Student: The target is the Paenibacillus flagellar assembly factor FliW: MMVSTLQFGQIVVEEDHIITFPQGLPGFEEYRQYVILQSEADEPFSFMQSVDNHNLSFVITNPFLFYPSYEFQLPESVEEELGIKDAKDLMIWSIITVSSDIENITINLLAPVIINMATKIGKQVILHNTPYKTKHRLVDSAANTVPSQMDGEPSC

The starting minibinder is: QSEEEKRMLEEAKEIAKEVVKVEKELERLDDEGDPKERARLINEITRFLFKLLRLIYLYAKEKRKEQ

The predicted pose of the binder on its target:
């Protein structure tokens, strides 16, 4: 199918690569279908592009590459909602807020985007009882000083 | 700090300056500008931003090795 994007124009996307967010994303609840656009040159960063709104995309990354001690438990209801049966099908992404000032580039560790690639169902989950915030400066990730009170692995 | 870390930060600062220059050109074109030129500038900003982000990732990774 054809997907319109602001950054890359019209692109062809296989329908089985579309990820459905049944509740949308907080603040963007009406946009429920996304595709992840990756290239080797951009690793470890990708776009999560709305299928229905060419102006709506998010820069995402693997948070464990920046914060190896990043950890949380998924609520049982979220595990059931996503149909999680095998941890290897689970993808965890964090949204990056970009800025031309490198000191203001941040990663959202409070609200990871969780996707089951076997079911193609995703959800942005707001964590509770966690030291993590919506804005962790990416340049500070080398210090890795944010303590965690939770297990070091996502629940699966 | 290592010489490699200093070089990574200097390169990141230079890329950030390029992003600002292209953002100003894009804003100058506005919605009535050539759609192909707008798309080219948006794509260029996107490429520079990912290059900047990748350098920050490599910098963080390098700094962790020194600890």
């Amino acid at each position: 199918m054809m997907v319109s994007t602001l950054q890359f124009g019209q692109i062809v996307v296989e329908e089985d690569h579309i990820i459905t967010f049944p509740q949308g994303l907080p603040g963007f609840e009406e946009y429920r279908q996304y595709v992840i656009l990756q290239s080797e040159a951009d690793e470890p960063f990708s776009f999560m592009q709305s299928v229905d709104n060419h102006n709506l995309s998010f820069v995402i990354t693997n948070p464990f590459l920046f914060y190896p001690s990043y950890e949380f438990q998924l609520p049982e209801s979220v595990e059931e909602e996503l149909g999680i049966k095998d941890a290897k099908d689970l993808m965890i992404w964090s949204i990056i807020t970009v800025s031309s000032d490198i000191e203001n580039i941040t990663i959202n560790l409070l609200a990871p985007v969780i996707i089951n690639m076997a079911t193609k169902i995703g959800k942005q989950v707001i964590l509770h009882n966690t030291p993590y915030k919506t804005k962790h400066r990416l340049v500070d990730s080398a210090a890795n000083t944010v303590p965690s009170q939770m297990d070091g692995e996502p629940s699966c | 700090q290592s010489e490699e870390e200093k070089r990574m930060l200097e390169e990141a600062k230079e890329i950030a300056k390029e992003v600002v220059k292209v953002e100003k050109e894009l804003e100058r074109l506005d919605d009535e500008g050539d759609p192909k030129e707008r798309a080219r500038l948006i794509n260029e900003i996107t490429r520079f931003l990912f290059k900047l982000l990748r350098l920050i990732y490599l910098y963080a990774k390098e700094k962790r090795k020194e600890q």

Tutor: All structures and binding effects here are computed predictions, not measurements.

Student: What does swapping binder leucine 9 to methionine do?

Tutor: Predicted affinity is higher. Leu9, in the first helix, has no steady target contact, whereas flexible Met9 reaches the target's hydrophobic Ile102. Binder Val19 also gains contact with target Ser100. This design becomes the reference for the next step.

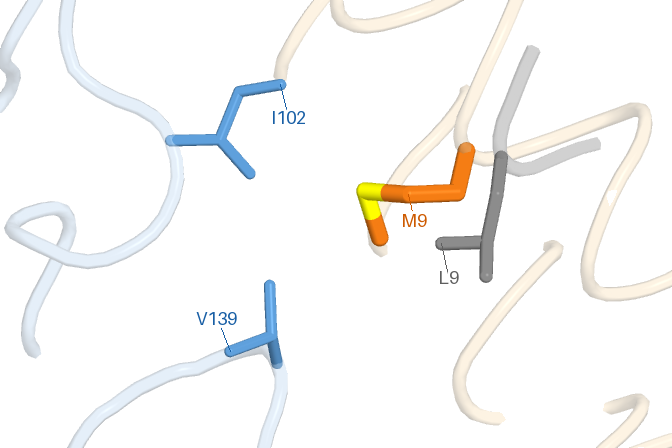
Leucine 9 to methionine near target Ile102 and Val139, with the old side chain gray, the new orange and target residues blue. The close-ups each come from a single predicted structure, whose polar contacts are dashed; the discussion ignores those that don't recur across predictions.

Student: And glutamate 23 to serine with leucine 52 to phenylalanine?

Tutor: The pair is predicted to bind far worse, with no reliable placement. Glu23 only grazes target Ser100, but Leu52, in the second helix, nestles against target Ile102 and Ile105. A ring may crowd that spot, though neither swap is isolated.

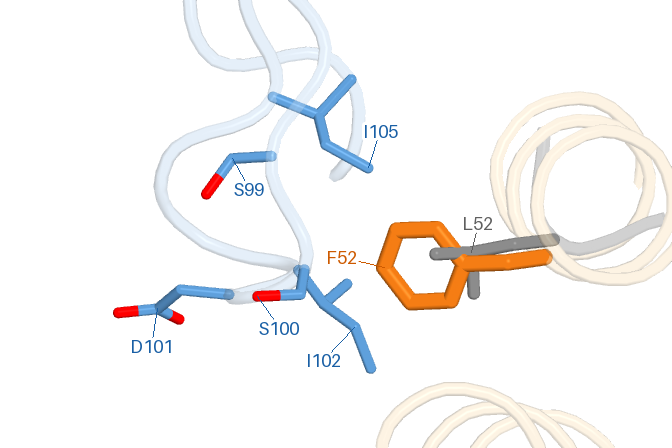
Leucine 52 to phenylalanine, overlaid on the earlier pose, near target Ile102 and Ile105.

Student: What about asparagine 43 to tyrosine with alanine 60 to valine?

Tutor: Predicted affinity is much higher. Position 43 trades a hydrogen bond to the target's Gln7 backbone for packing against its Phe8. Val60 keeps target Ala142 but loses alanine's contacts with Ala143. Extra nonpolar burial may outweigh the losses, though the credit cannot be divided. Both swaps enter the reference.

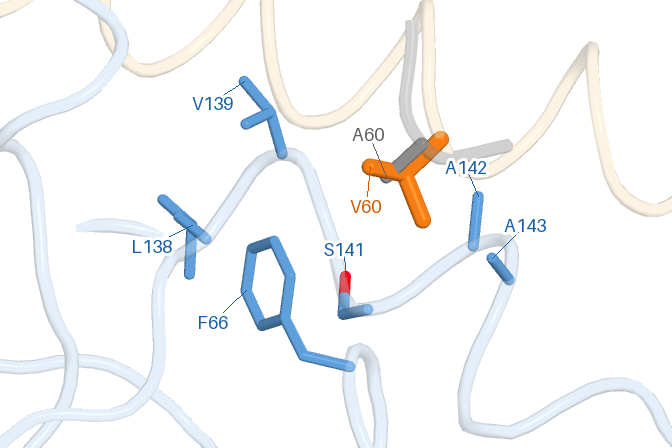
Alanine 60 to valine near target Ala142 and Ala143.

Student: Alanine 16 to valine with tyrosine 57 to lysine?

Tutor: These are predicted to be severely damaging, leaving the binding pose uncertain. Ala16 merely brushes target Ser100, while Tyr57 rests against target Pro44, Phe45, Leu65 and Phe66. Charged lysine probably suits that oily patch poorly.

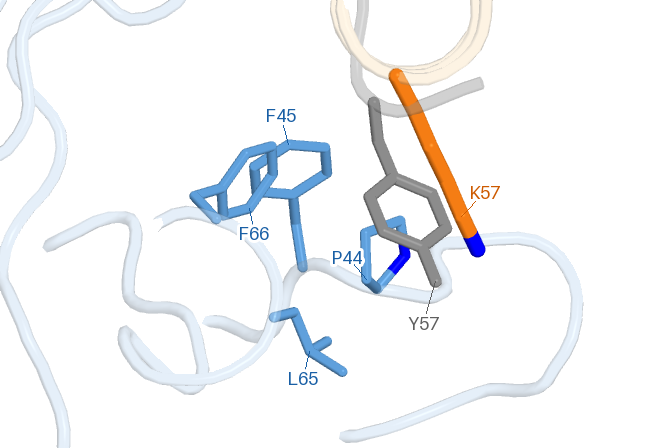
Tyrosine 57 to lysine near target Pro44, Phe45, Leu65 and Phe66.

Student: How do arginine 47 to phenylalanine and arginine 64 to tyrosine fare?

Tutor: They are predicted to destabilize the complex greatly. Position 47 loses its salt bridge with target Asp42. Tyr64 touches target Pro68, Ala142 and Thr145, but lacks arginine's hydrogen bonds to Thr145 and the Leu65 and Phe66 backbone. Packing seems a poor substitute for those polar links.

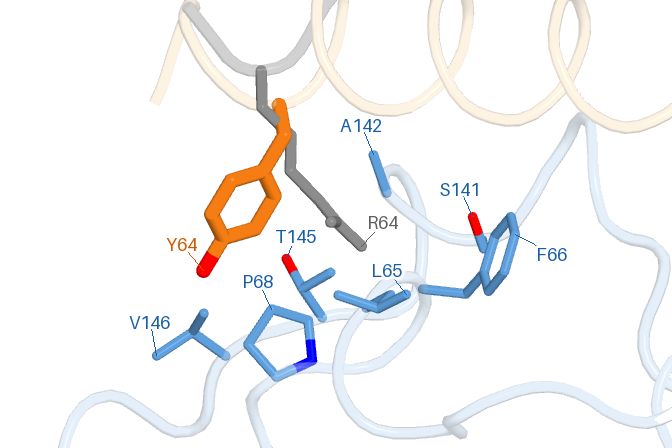
Arginine 64 to tyrosine near target Leu65, Phe66, Pro68 and Thr145.

Student: Glutamate 23 to methionine with leucine 49 to methionine?

Tutor: These are predicted to be tolerated, with little change. Position 23 still skims target Ser100, and Met49 covers target Val98 as the similarly hydrophobic leucine does. The reference stays as it is.

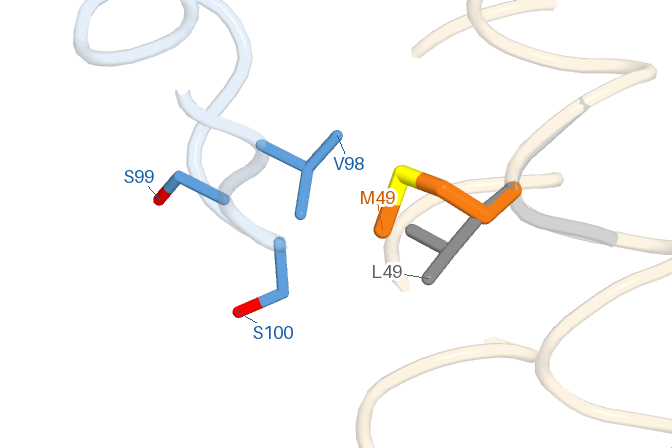
Leucine 49 to methionine near target Val98.

Student: What happens with tyrosine 57 to histidine and lysine 63 to arginine?

Tutor: Predicted affinity is lower. His57 retains target Pro44 and Phe66 but loses Phe45 and Leu65, while Arg63 meets target Ala142 just as lysine does. The smaller, more polar ring is the likelier cause.

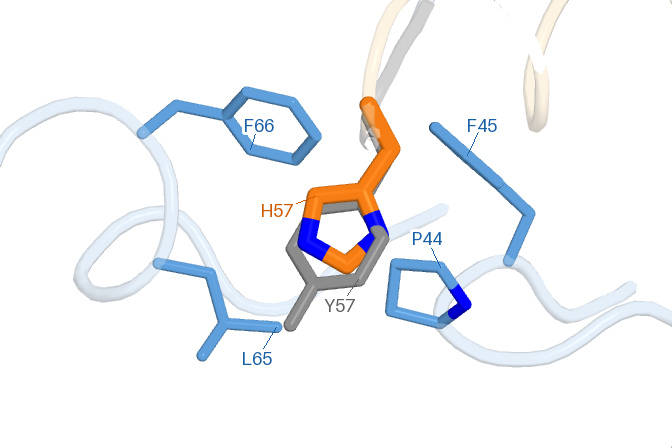
Tyrosine 57 to histidine near target Pro44, Phe45, Leu65 and Phe66.

Student: And isoleucine 56 to tryptophan with tyrosine 57 to isoleucine?

Tutor: This design is predicted to bind much worse and has no dependable pose. Ile56 fits against target Ile102 and Leu138, where tryptophan may be too bulky. Isoleucine at 57 is hydrophobic but may lack the ring's reach.

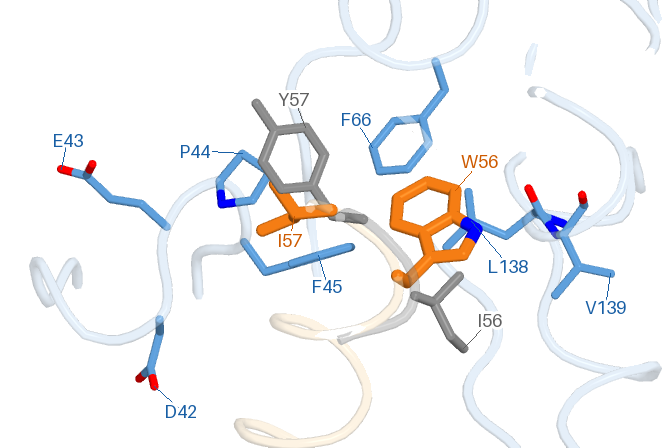
Isoleucine 56 to tryptophan and tyrosine 57 to isoleucine, overlaid on the earlier pose, near target Phe45, Phe66 and Leu138.

Student: What about leucine 53 to methionine alone?

Tutor: It is predicted to be highly damaging. Met53 keeps target Phe45 but exchanges Ile105 for Ile96, and binder Ile42 and Tyr43 lose target Gln7 and Phe8. Leucine's branched shape appears to matter for seating the helix.

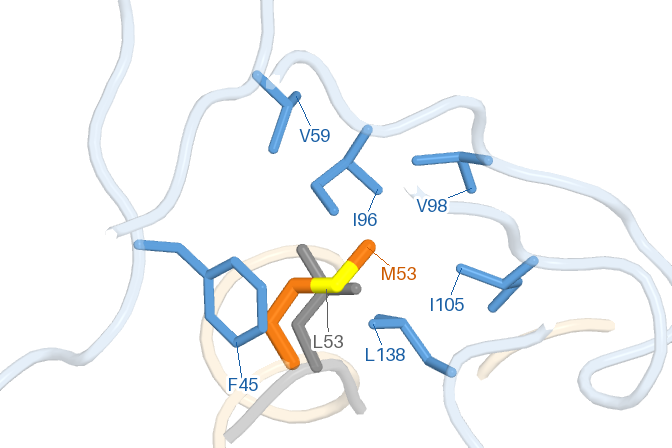
Leucine 53 to methionine near target Phe45, Ile96 and Ile105.

Student: Arginine 47 to tyrosine with phenylalanine 50 to tryptophan?

Tutor: Predicted affinity falls. The salt bridge to target Asp42 disappears. Phe50 contacts target Asp42, Phe45, Ser46, Phe47 and Val59, whereas the larger Trp50 misses Asp42 and Val59. Either swap could contribute.

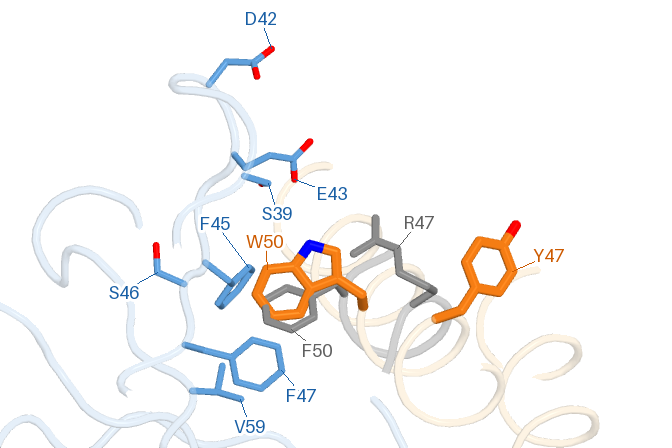
Phenylalanine 50 to tryptophan and arginine 47 to tyrosine near target Asp42, Phe45, Phe47 and Val59.

Student: And phenylalanine 50 to tryptophan by itself?

Tutor: That is predicted to destabilize the complex substantially. Trp50 adds a hydrogen bond to target Ser39, but binder Ile42, Tyr43 and Thr46 lose contacts around target Gln7 and Phe8. The larger ring may displace that end of the helix.

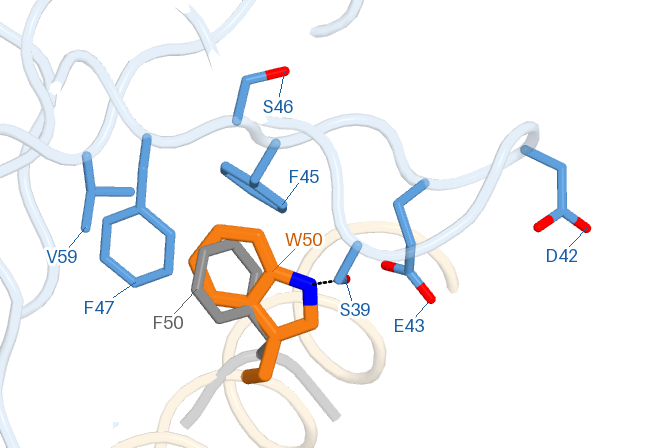
Phenylalanine 50 to tryptophan near target Ser39, Phe45 and Phe47.

Student: Glutamate 23 to leucine with tyrosine 43 to isoleucine?

Tutor: Predicted affinity is far lower. Leu23 finds no steady partner, and Ile43 only brushes target Gln7, giving up tyrosine's contact with Phe8. Binder Arg47 also loses its salt bridge. This suggests the ring at 43 matters, without isolating it.

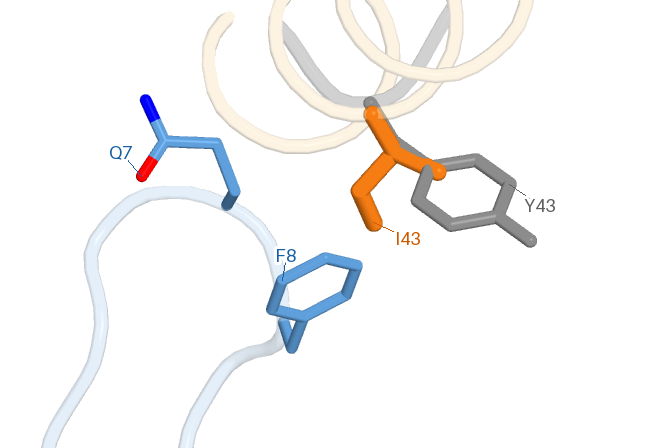
Tyrosine 43 to isoleucine near target Gln7 and Phe8.

Student: How about glutamate 23 to valine with isoleucine 42 to arginine?

Tutor: Together they are predicted to bind much worse. Val23 makes no lasting contact, and Arg42 keeps target Leu6 but loses Gln7. A long, charged chain may fit this loop less snugly than isoleucine.

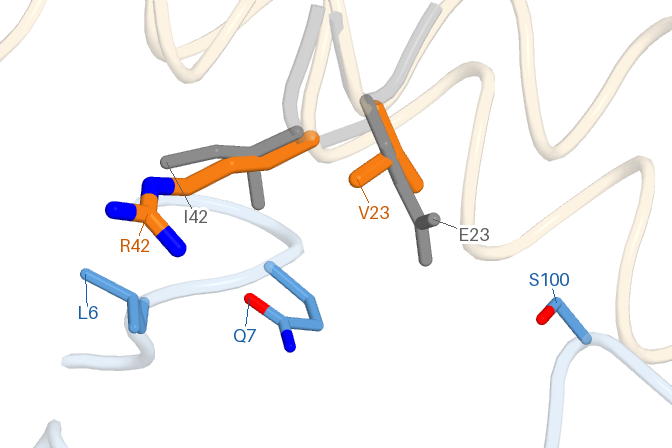
Isoleucine 42 to arginine and glutamate 23 to valine near target Leu6, Gln7 and Ser100.

Student: Isoleucine 56 to valine with tyrosine 57 to glutamate?

Tutor: A large drop in affinity is predicted. Val56 preserves contact with target Ile102 and Leu138, but Glu57 loses target Phe45 and Leu65. Putting a charge against that hydrophobic patch is the likelier problem.

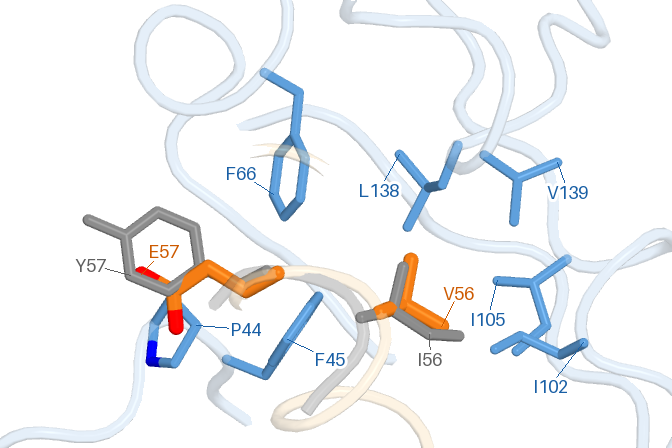
Tyrosine 57 to glutamate and isoleucine 56 to valine near target Phe45, Phe66, Ile102 and Leu138.

Student: What do methionine 8 to tyrosine and alanine 39 to glutamine do?

Tutor: They are predicted to be advantageous. Neither old residue contacts the target steadily, nor does Tyr8. Gln39, however, hydrogen-bonds to the backbone of target Leu6 and Gln7. Its longer, polar side chain plausibly explains the gain, though Tyr8 could contribute. Both join the reference.

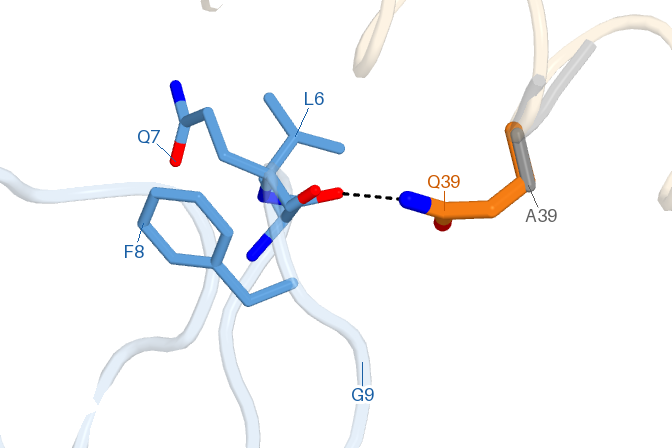
Alanine 39 to glutamine near target Leu6 and Gln7.

Student: Alanine 16 to phenylalanine with lysine 63 to arginine?

Tutor: The pair is predicted to bind worse. Phe16 adds target Ser100 to alanine's contact with Ile102, but binder Val19 loses Ser100 and Leu52 loses Ile105. Position 63 keeps target Ala142, so crowding by the ring is a reasonable guess.

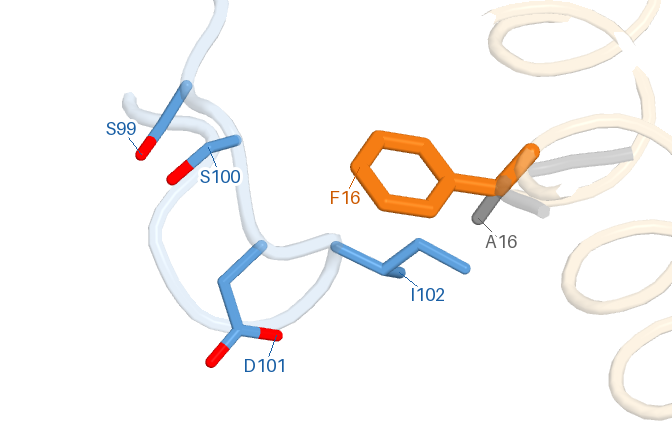
Alanine 16 to phenylalanine near target Ser100 and Ile102.

Student: And phenylalanine 50 to tryptophan with arginine 64 to phenylalanine?

Tutor: Predicted affinity is lower. Trp50 hydrogen-bonds to target Glu43, but binder Tyr43 again loses target Phe8. Phe64 contacts target Pro68 and Ala142 yet cannot supply arginine's hydrogen bonds to the Leu65, Phe66 and Ser141 backbone.

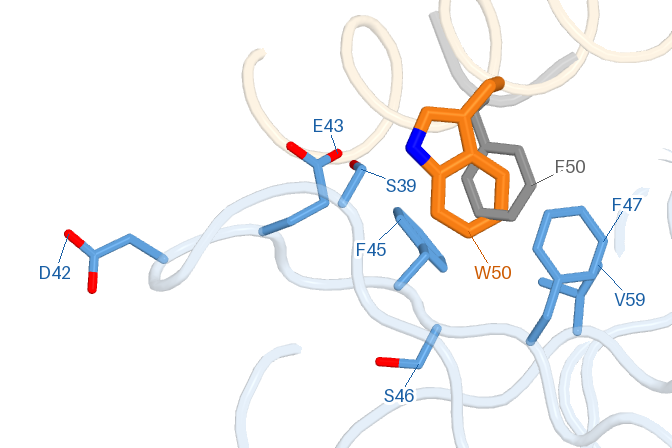
Phenylalanine 50 to tryptophan near target Glu43, Phe45 and Phe47.

Student: Which design comes out best overall?

Tutor: The reference carrying Tyr8, Met9, Gln39, Tyr43 and Val60 is predicted to bind far better than the start, with a confidently modelled interface. Met9's contact with target Ile102 does not persist there, so its role is uncertain.

Its sequence is: QSEEEKRYMEEAKEIAKEVVKVEKELERLDDEGDPKERQRLIYEITRFLFKLLRLIYLYVKEKRKEQ

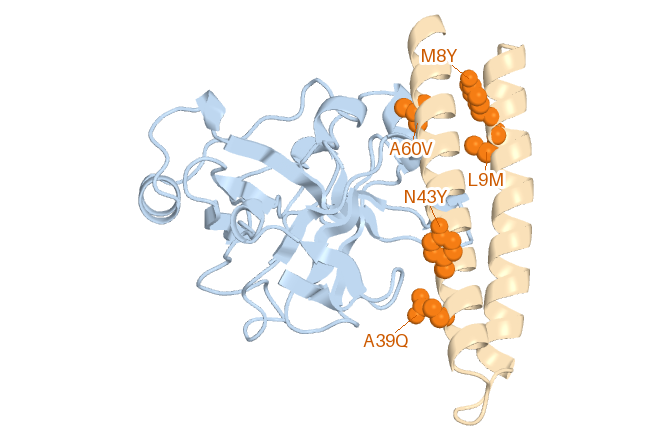
The final complex, with the target pale blue, the binder pale orange and side chains differing from the start as orange spheres.

Student: So what does this target want from a binder?

Tutor: The predictions favor a closely fitted hydrophobic face on the binder's second helix: Phe50 against target Phe45 and Phe47, Leu52 and Leu53 against Ile105, Ile56 against Ile102 and Leu138, and Tyr57 across Pro44, Phe45, Leu65 and Phe66. Position 49 accepts leucine or methionine.

At one end, they favor binder Ile42 and aromatic Tyr43 against the target's Leu6 to Phe8 loop, with Gln39 bonding to its backbone. At the other, they favor compact Val60 by target Ala142 and Arg64 donating hydrogen bonds to the target backbone.

Single swaps argue against tryptophan at 50 and methionine at 53. Paired swaps, less conclusively, argue against extra bulk at 16, 52 or 56, charge at 42 or 57, smaller residues at 57, and aromatic replacements for Arg47 or Arg64.